Q: The target is a lipocalin-like domain-containing protein from Flavobacteriales.

Target sequence: MLRNTTWKTPITLAAVALLAMGCNKYDDGPGISLIPRTERVANTWVIDKATANGQDISSAYDQYVLTLTSGGSATLEADYTLFGVVISNSTSGTWSFANDQEELVLDFSDDQADGTYQILRLTSTELWLRKVGEDLELRLNEQ

Starting nanobody, numbered sequentially along the chain: EVQLVESGGGVVQPGGSLRLSCVASRIISRSLIMAWYRQTPGNQRDWLATIYPGDITTYADSVKGRFTVSRDNAKNTVYLQMNSLRPEDTALYYCRDETGGYWGQGTLVTVSS

The predicted pose of the binder on its target:
């Protein structure tokens, strides 16, 4: 590859601009964390606990893996066993912030897990969500 | 292959009731997450209700108190009991296996005077 001719956009300038906005703190208290919310959200997440109507449904999600990238892509993978047969499901889509970075919007191509989720907790290793419109809470940990 | 077949749709007057059924081609296990959706022309499918393992249920605000989702494991069937139906409930109703991502073909409910 001798030279860039098609896009004429430096890859590094876009990435640098995103990093420059990353000094805000949201969930971890004041003072010492400089990791932007985008970088904290960008992770591979697995279920630690899930509740619906305040009741534990974590076993319904124990095979779910949610991958969010800093570029706004999202992948949801779920493998489960039904009657001795492994069923694998994978879908992809996008994520974005809403409501001044207090909410996470997921939009998958097959509408699986689509919705707006209130962010209840966001650290470098924890992501807790409540689905807007349903009594569903998901507590995710870094894989 | 999983196939979901809805039934029980029809024409009913406002204030009436219907019970929809969703039968899977394979036995619905206690661990499956099953849901009901509806769709009007030109719009996205709207989530209505979900049943989780242990028969734990959730509902959209628009149907809470009027609709009840339930499951009969002996018949491999999930139900949607719809009471106090209104003209705005007119839609194509789908069940979905949320665990596997499979959709049924839909059953039409028409609420008209």
């Amino acid at each position: 590859m001798l030279r860039n001719t098609t896009w004429k956009t430096p890859i590094t300038l876009a990435a640098v601009a995103l990093l420059a906005m990353g000094c805000n703190k949201y969930d971890d208290g004041p003072g010492i964390s400089l990791i932007p919310r985008t970088e904290r959200v960008a992770n591979t997440w697995v279920i630690d606990k899930a509740t619906a109507n305040g009741q534990d449904i974590s076993s319904a999600y124990d095979q779910y893996v949610l991958t969010l990238t800093s570029g706004g892509s999202a992948t949801l993978e779920a493998d489960y066993t039904l009657f001795g047969v492994v069923i694998s499901n994978s879908t992809s889509g996008t994520w974005s912030f809403a409501n001044d970075q207090e909410e996470l919007v997921l939009d998958f191509s097959d509408d699986q897990a689509d919705g707006t989720y209130q962010i209840l907790r966001l650290t470098s290793t924890e992501l807790w969500l409540r689905k807007v419109g349903e009594d569903l809470e998901l507590r995710l940990n870094e894989q | 292959e999983v196939q979901l077949v809805e039934s029980g749709g029809g024409v009913v007057q406002p204030g009436g009731s219907l019970r929809l059924s969703c039968v899977a081609s394979r036995i619905i296990s206690r661990s499956l997450i099953m849901a009901w959706y509806r769709q009007t022309p030109g719009n996205q499918r709207d989530w209505l209700a979900t049943i989780y393992p242990g028969d734990i249920t959730t509902y959209a605000d628009s149907v809470k108190g009027r609709f009840t989702v339930s499951r009969d494991n002996a018949k491999n069937t999930v139900y949607l009991q719809m009471n106090s139906l209104r003209p705005e409930d007119t839609a194509l109703y789908y069940c979905r296996d949320e665990t596997g991502g499979y959709w049924g073909q839909g059953t039409l409910v028409t609420v008209s005077s």

A: Every structure here, and every gain, loss or unchanged result, is computed rather than measured.

Q: What does G100K do in CDR3?

A: Predicted affinity falls sharply. The binder's Gly100 only grazes the target's Tyr80 and Asn89, and with lysine there the model cannot place the nanobody reliably. Those faint contacts don't explain the loss.

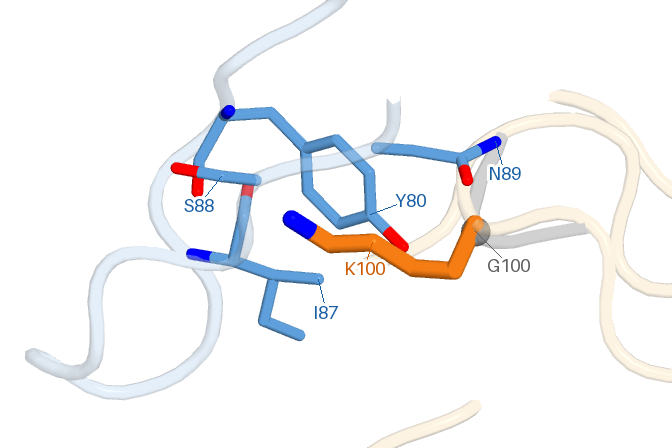
G100K on the parent's pose near target Tyr80 and Asn89, with the old side chain gray, the new one orange and target residues blue. Throughout, dashed lines are the polar contacts of just the one model drawn; the discussion ignores those that don't recur across predictions.

Q: And I56V, in CDR2?

A: The modelled interaction gets stronger. Valine lies against the target's Ala52, Gln55 and Ile57, as isoleucine did, so this patch may simply suit a smaller hydrophobic group. The binder's Arg96 also gains a hydrogen bond to the backbone of target Asp111. The parent sequence now includes I56V.

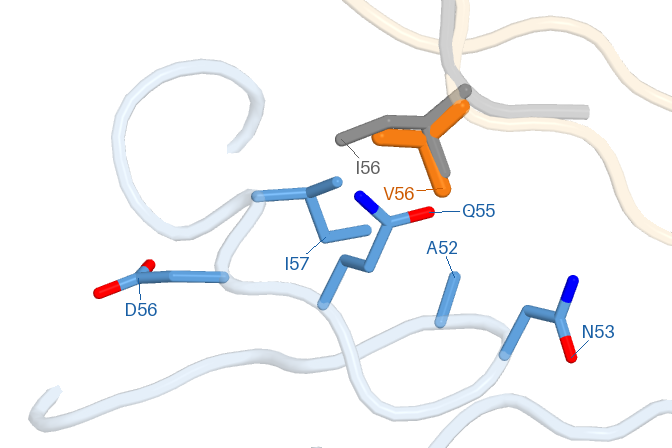
I56V beside target Ala52, Gln55 and Ile57.

Q: What about Y52T+E98S?

A: Predicted affinity drops steeply, with no dependable pose. In the parent, the binder's Tyr52 rests on target Ala52, Ile57 and Leu136 and hydrogen-bonds to Glu134, while Glu98 in CDR3 hardly reaches the target. Threonine is probably too short to replace the ring, though the edits aren't tested separately.

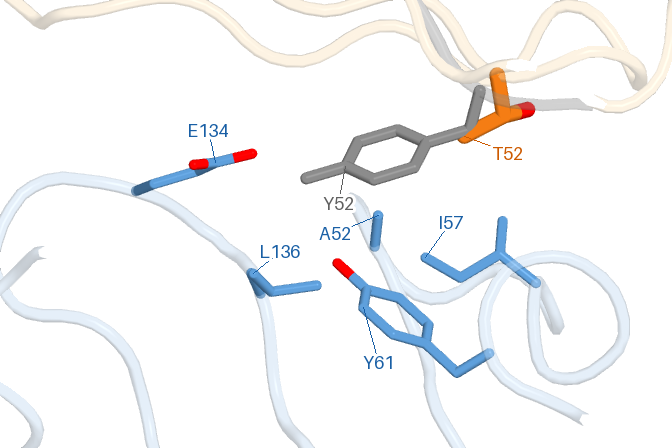
Y52T on the parent's pose, among target Ala52, Ile57, Tyr61, Glu134 and Leu136.

Q: How does Y52P+T99L fare?

A: The modelled interaction gets much weaker, again without a reliable pose. Proline lacks the ring and hydroxyl of the binder's Tyr52. Thr99 hydrogen-bonds to target Tyr64 and Gln112 through its backbone, which leucine could in principle still do, so losing tyrosine seems the likelier cause.

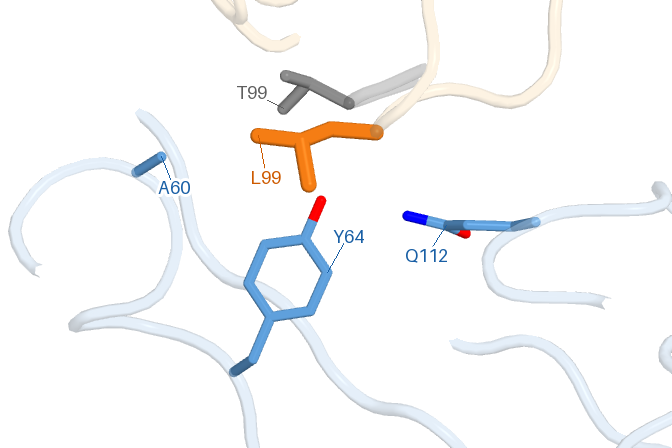
T99L on the parent's pose, near target Ala60, Tyr64 and Gln112.

Q: What happens with P53Y+G101H?

A: There is a large fall in predicted affinity, and no trustworthy pose. The binder's Pro53 sits against Ala60 in a target helix, and Gly101 just brushes target Asp110. Tyrosine may crowd the helix or reshape CDR2, but histidine could also contribute.

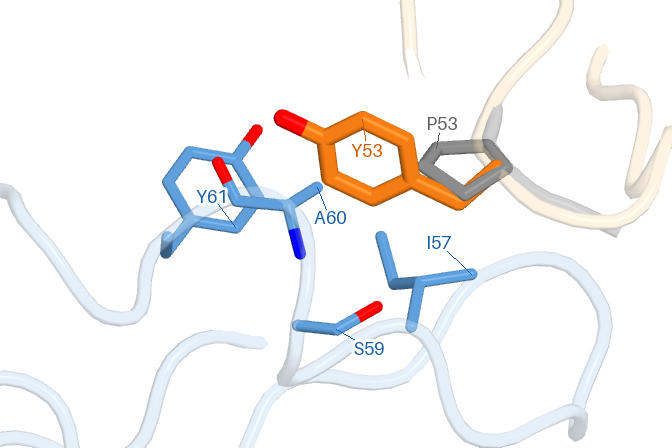
P53Y on the parent's pose, beside target Ile57, Ser59, Ala60 and Tyr61.

Q: What about R30H+E98I?

A: Predicted affinity is essentially unchanged. Neither arginine nor histidine at CDR1 position 30 makes a lasting contact. Glu98 skims target Tyr64 and Gln112, and isoleucine skims only Gln112, so little seems to be at stake. The parent sequence stays.

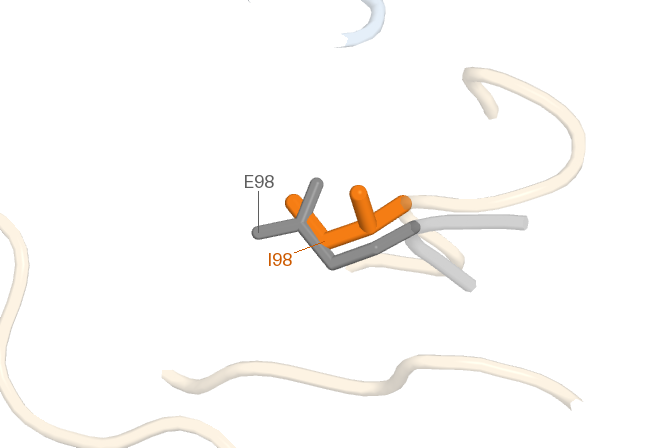
E98I, with no target residue near enough to draw.

Q: Where does I28T+G101R lead?

A: Predicted affinity rises. Where Gly101 barely reached the target, arginine forms a salt bridge with Asp111, hydrogen-bonds to Asn89 and lies against Thr91. Its length and positive charge suit this acidic, polar patch. Thr28 in CDR1 adds only a light touch on target Leu82, so arginine is the likelier contributor, though not isolated.

Nearby hydrogen bonds rearrange: the binder's Tyr52 gains one to target Gln112, the Thr99 backbone switches from Gln112 to Asn89, and Arg96 loses its bond to Asp111. Both edits join the parent sequence.

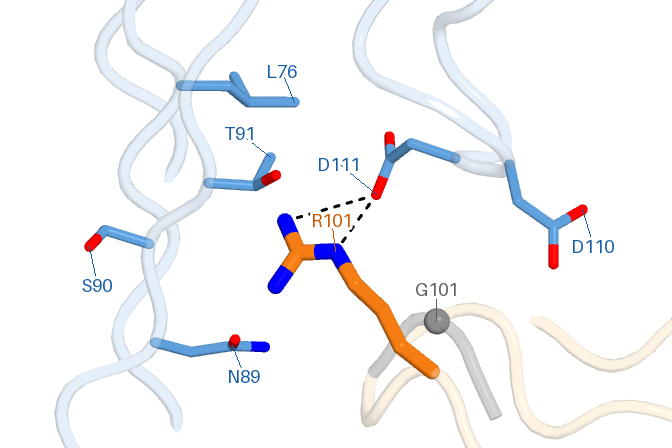
G101R among target Asn89, Thr91, Asp110 and Asp111.

Q: And R30D+G100K?

A: The modelled interaction gets stronger, and both edits are kept. Aspartate at binder position 30 only grazes target Thr81, as arginine did. Lys100 now lies against target Tyr80, where its long hydrocarbon stem can cover an aromatic surface that glycine cannot. G100K alone was very damaging in the starting sequence, so its effect appears to depend on the surrounding residues.

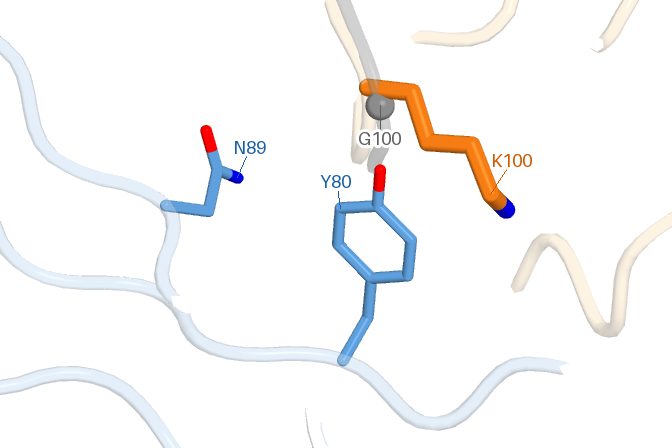
G100K beside target Tyr80 and Asn89.

Q: What does T28R+R101I do?

A: Predicted affinity falls a long way. The binder's Ile101 still touches target Thr91 and Asp111, but cannot form the salt bridge or the hydrogen bond to Asn89. Arg96 moves its own salt bridge from target Asp110 to Asp111, and Arg28 loses threonine's slight contact with Leu82 and Phe83. The missing polar bonds at 101 plausibly matter most.

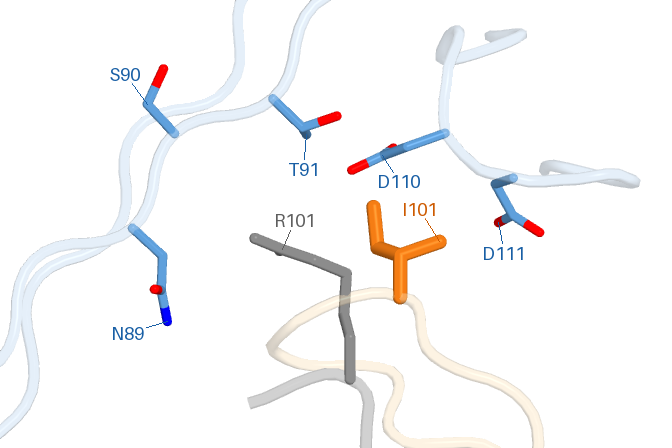
R101I near target Asn89, Thr91, Asp110 and Asp111.

Q: How about L32G+E98R?

A: The modelled interaction becomes far weaker. Glycine gives up the contact between CDR1 Leu32 and target Ala60. Arg98 reaches Tyr80 and hydrogen-bonds to the backbones of Ala60 and Gln112, but the pose shifts. The binder's Ile33 and Tyr52 leave target Tyr61, and Arg96 loses its salt bridge to Asp110. The new contacts apparently don't compensate, and either edit could drive the shift.

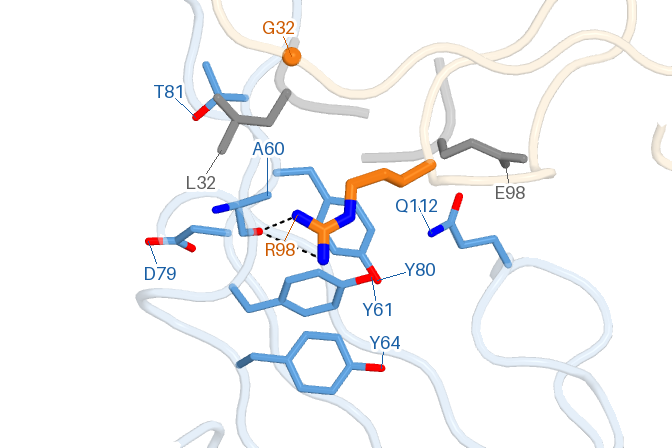
L32G+E98R with target Ala60, Tyr61, Tyr80, Thr81 and Gln112.

Q: What comes of K100M+R101Y?

A: A steep drop in predicted affinity. The binder's Met100 keeps contact with target Tyr80 and adds Ile87. Tyr101 lies against Gln112 and Ala113, abandoning arginine's bonds to Asn89 and Asp111, and Arg96 again loses its salt bridge to Asp110. Both edits remove a positive charge, which probably suits this acidic region poorly despite the extra hydrophobic contact.

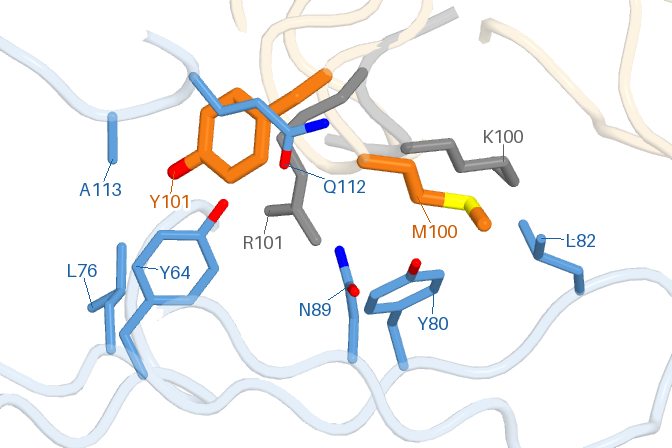
K100M+R101Y with target Tyr80, Asn89, Gln112 and Ala113.

Q: And I27G+S29N, in CDR1?

A: The modelled interaction holds about level. Neither original residue has a persistent contact in this parent. Gly27 only brushes target Leu82 and Phe83, and Asn29 stays clear, suggesting that this stretch contributes little. The edits are not carried forward.

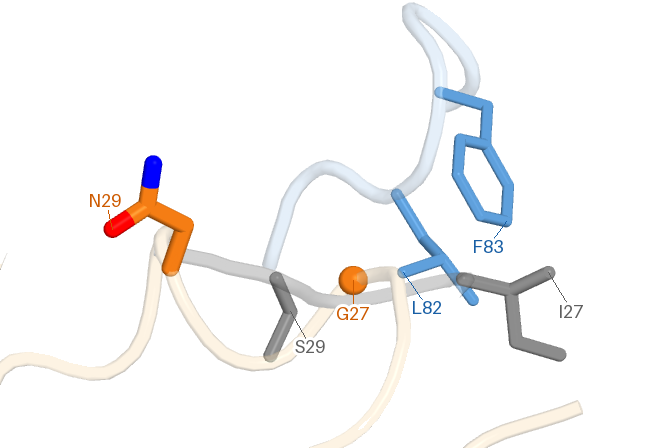
I27G+S29N near target Leu82 and Phe83, with the parent laid onto the candidate's pose.

Q: What about E98Q+K100G?

A: Predicted affinity is much lower. Gln98 makes only glancing contacts where Glu98 rested on target Gln112, and Gly100 loses Tyr80. The binder's Tyr52 also loses its contact with Tyr61 and its hydrogen bonds to Gln112 and Glu134, so a change in CDR3 seems to unsettle CDR2 as well.

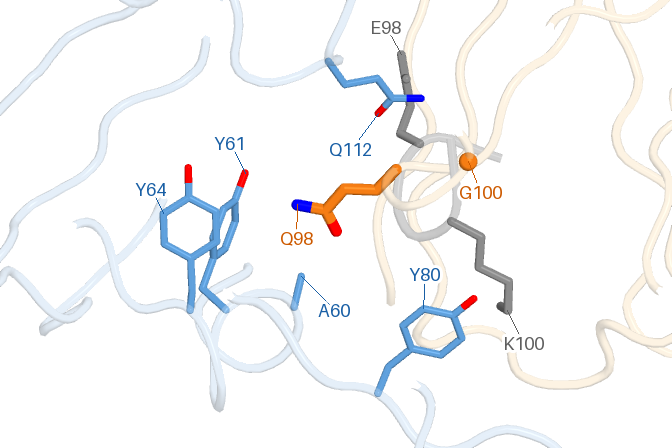
E98Q+K100G with target Ala60, Tyr64, Tyr80 and Gln112.

Q: How does Y52V+T57L turn out?

A: The modelled interaction weakens greatly, leaving no credible pose. The binder's Thr57 scarcely touches target Asn53, whereas Tyr52 nestles among Ala52, Ile57, Tyr61 and Leu136 and hydrogen-bonds to Gln112 and Glu134. Threonine, proline and valine at 52 all coincide with a lost pose. That points to a need for tyrosine's reach, though each came with a second edit.

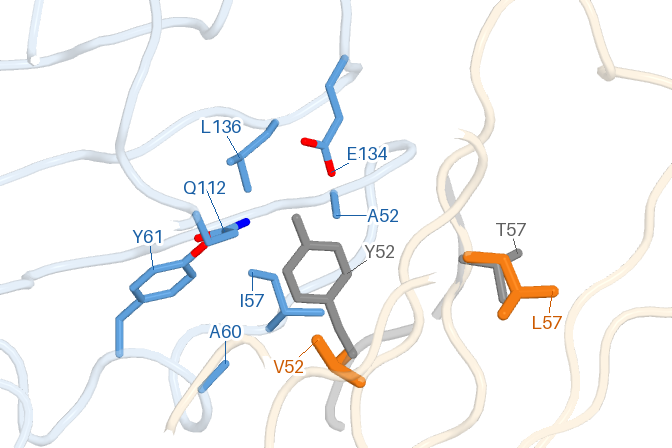
Y52V+T57L on the parent's pose, near target Ala52, Ile57, Tyr61, Gln112, Glu134 and Leu136.

Q: What does R96K do?

A: Predicted affinity hardly moves. Lysine keeps the salt bridge to target Asp110 and the hydrogen bond to its backbone, though it lies less snugly there, and the binder's Ile27 picks up contact with target Phe83. Either positive side chain seems to serve. The parent sequence retains arginine.

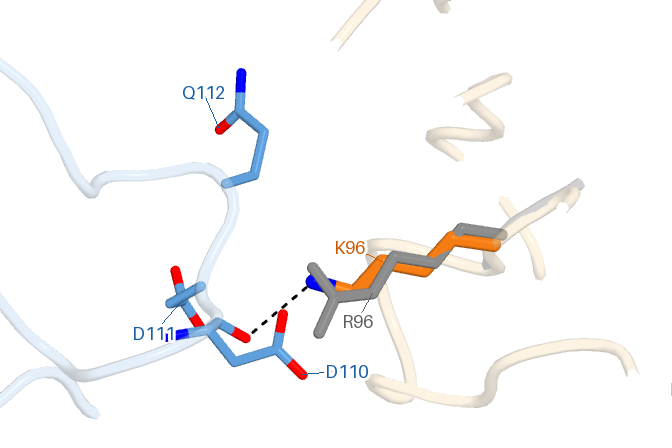
R96K beside target Asp110, Asp111 and Gln112.

Q: And K100G by itself?

A: Predicted affinity falls markedly. Glycine only grazes target Tyr80 and Asn89. The binder's Thr99 now rests on Tyr80 and the Thr57 backbone bonds to target Asn53, without making up the loss. This single edit shows that Lys100 matters in the current parent, perhaps through its contact with Tyr80, its charge or a less flexible loop.

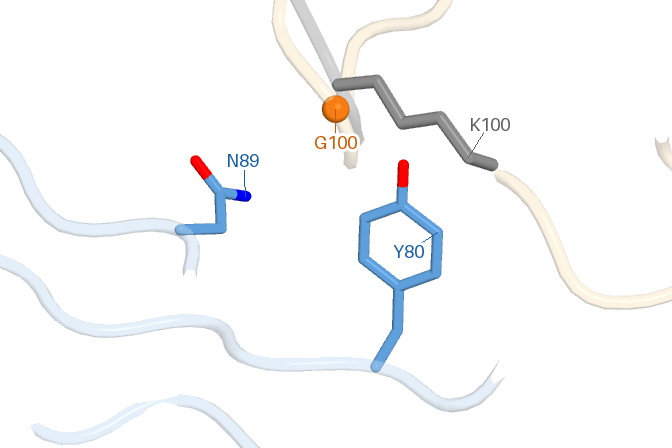
K100G beside target Tyr80 and Asn89.

Q: Which design is best overall?

A: The one carrying I28T+R30D+I56V+G100K+G101R. Its predicted affinity is far above that of the starting nanobody, and its interface is modelled with confidence.

Final sequence: EVQLVESGGGVVQPGGSLRLSCVASRITSDSLIMAWYRQTPGNQRDWLATIYPGDVTTYADSVKGRFTVSRDNAKNTVYLQMNSLRPEDTALYYCRDETKRYWGQGTLVTVSS

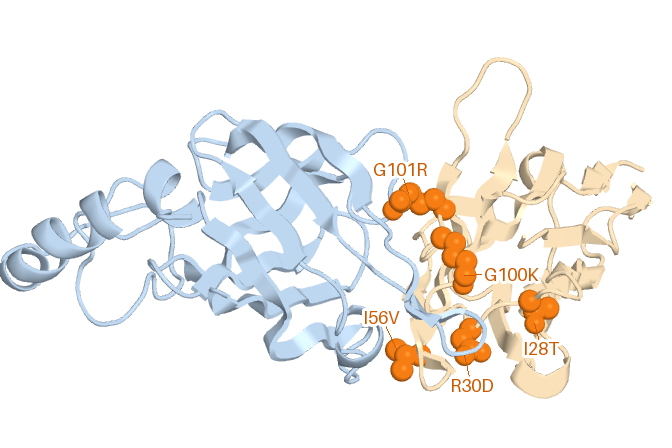
The final complex, with the target pale blue, the binder pale orange and the side chains that differ from the start as orange spheres.

Q: What does this target want from a binder?

A: The predictions favor Tyr52 at the center of CDR2, with its ring among the target's Ala52, Ile57, Tyr61 and Leu136 and hydrogen bonds to Gln112 and Glu134. Around it, the binder's Leu32, Ile33 and Pro53 cover the helix at Ala60 and Tyr61, and valine is preferred to isoleucine at 56. Binder Trp47 and Thr58 meet target Glu134, though neither is varied.

In CDR3 they favor long, positive side chains: arginine or lysine at 96 for target Asp110, and arginine at 101 for Asp111 and Asn89. Lysine at 100 is favored against Tyr80, but only in the later sequence. Binder positions 27 to 30 appear more tolerant.

The changes to avoid, judging mostly from paired edits, are a small residue at 52, bulk at 53, glycine at 32 together with arginine at 98, and uncharged replacements for Lys100 and Arg101. Fresh contacts elsewhere do not rescue the modelled interaction when these anchors are lost.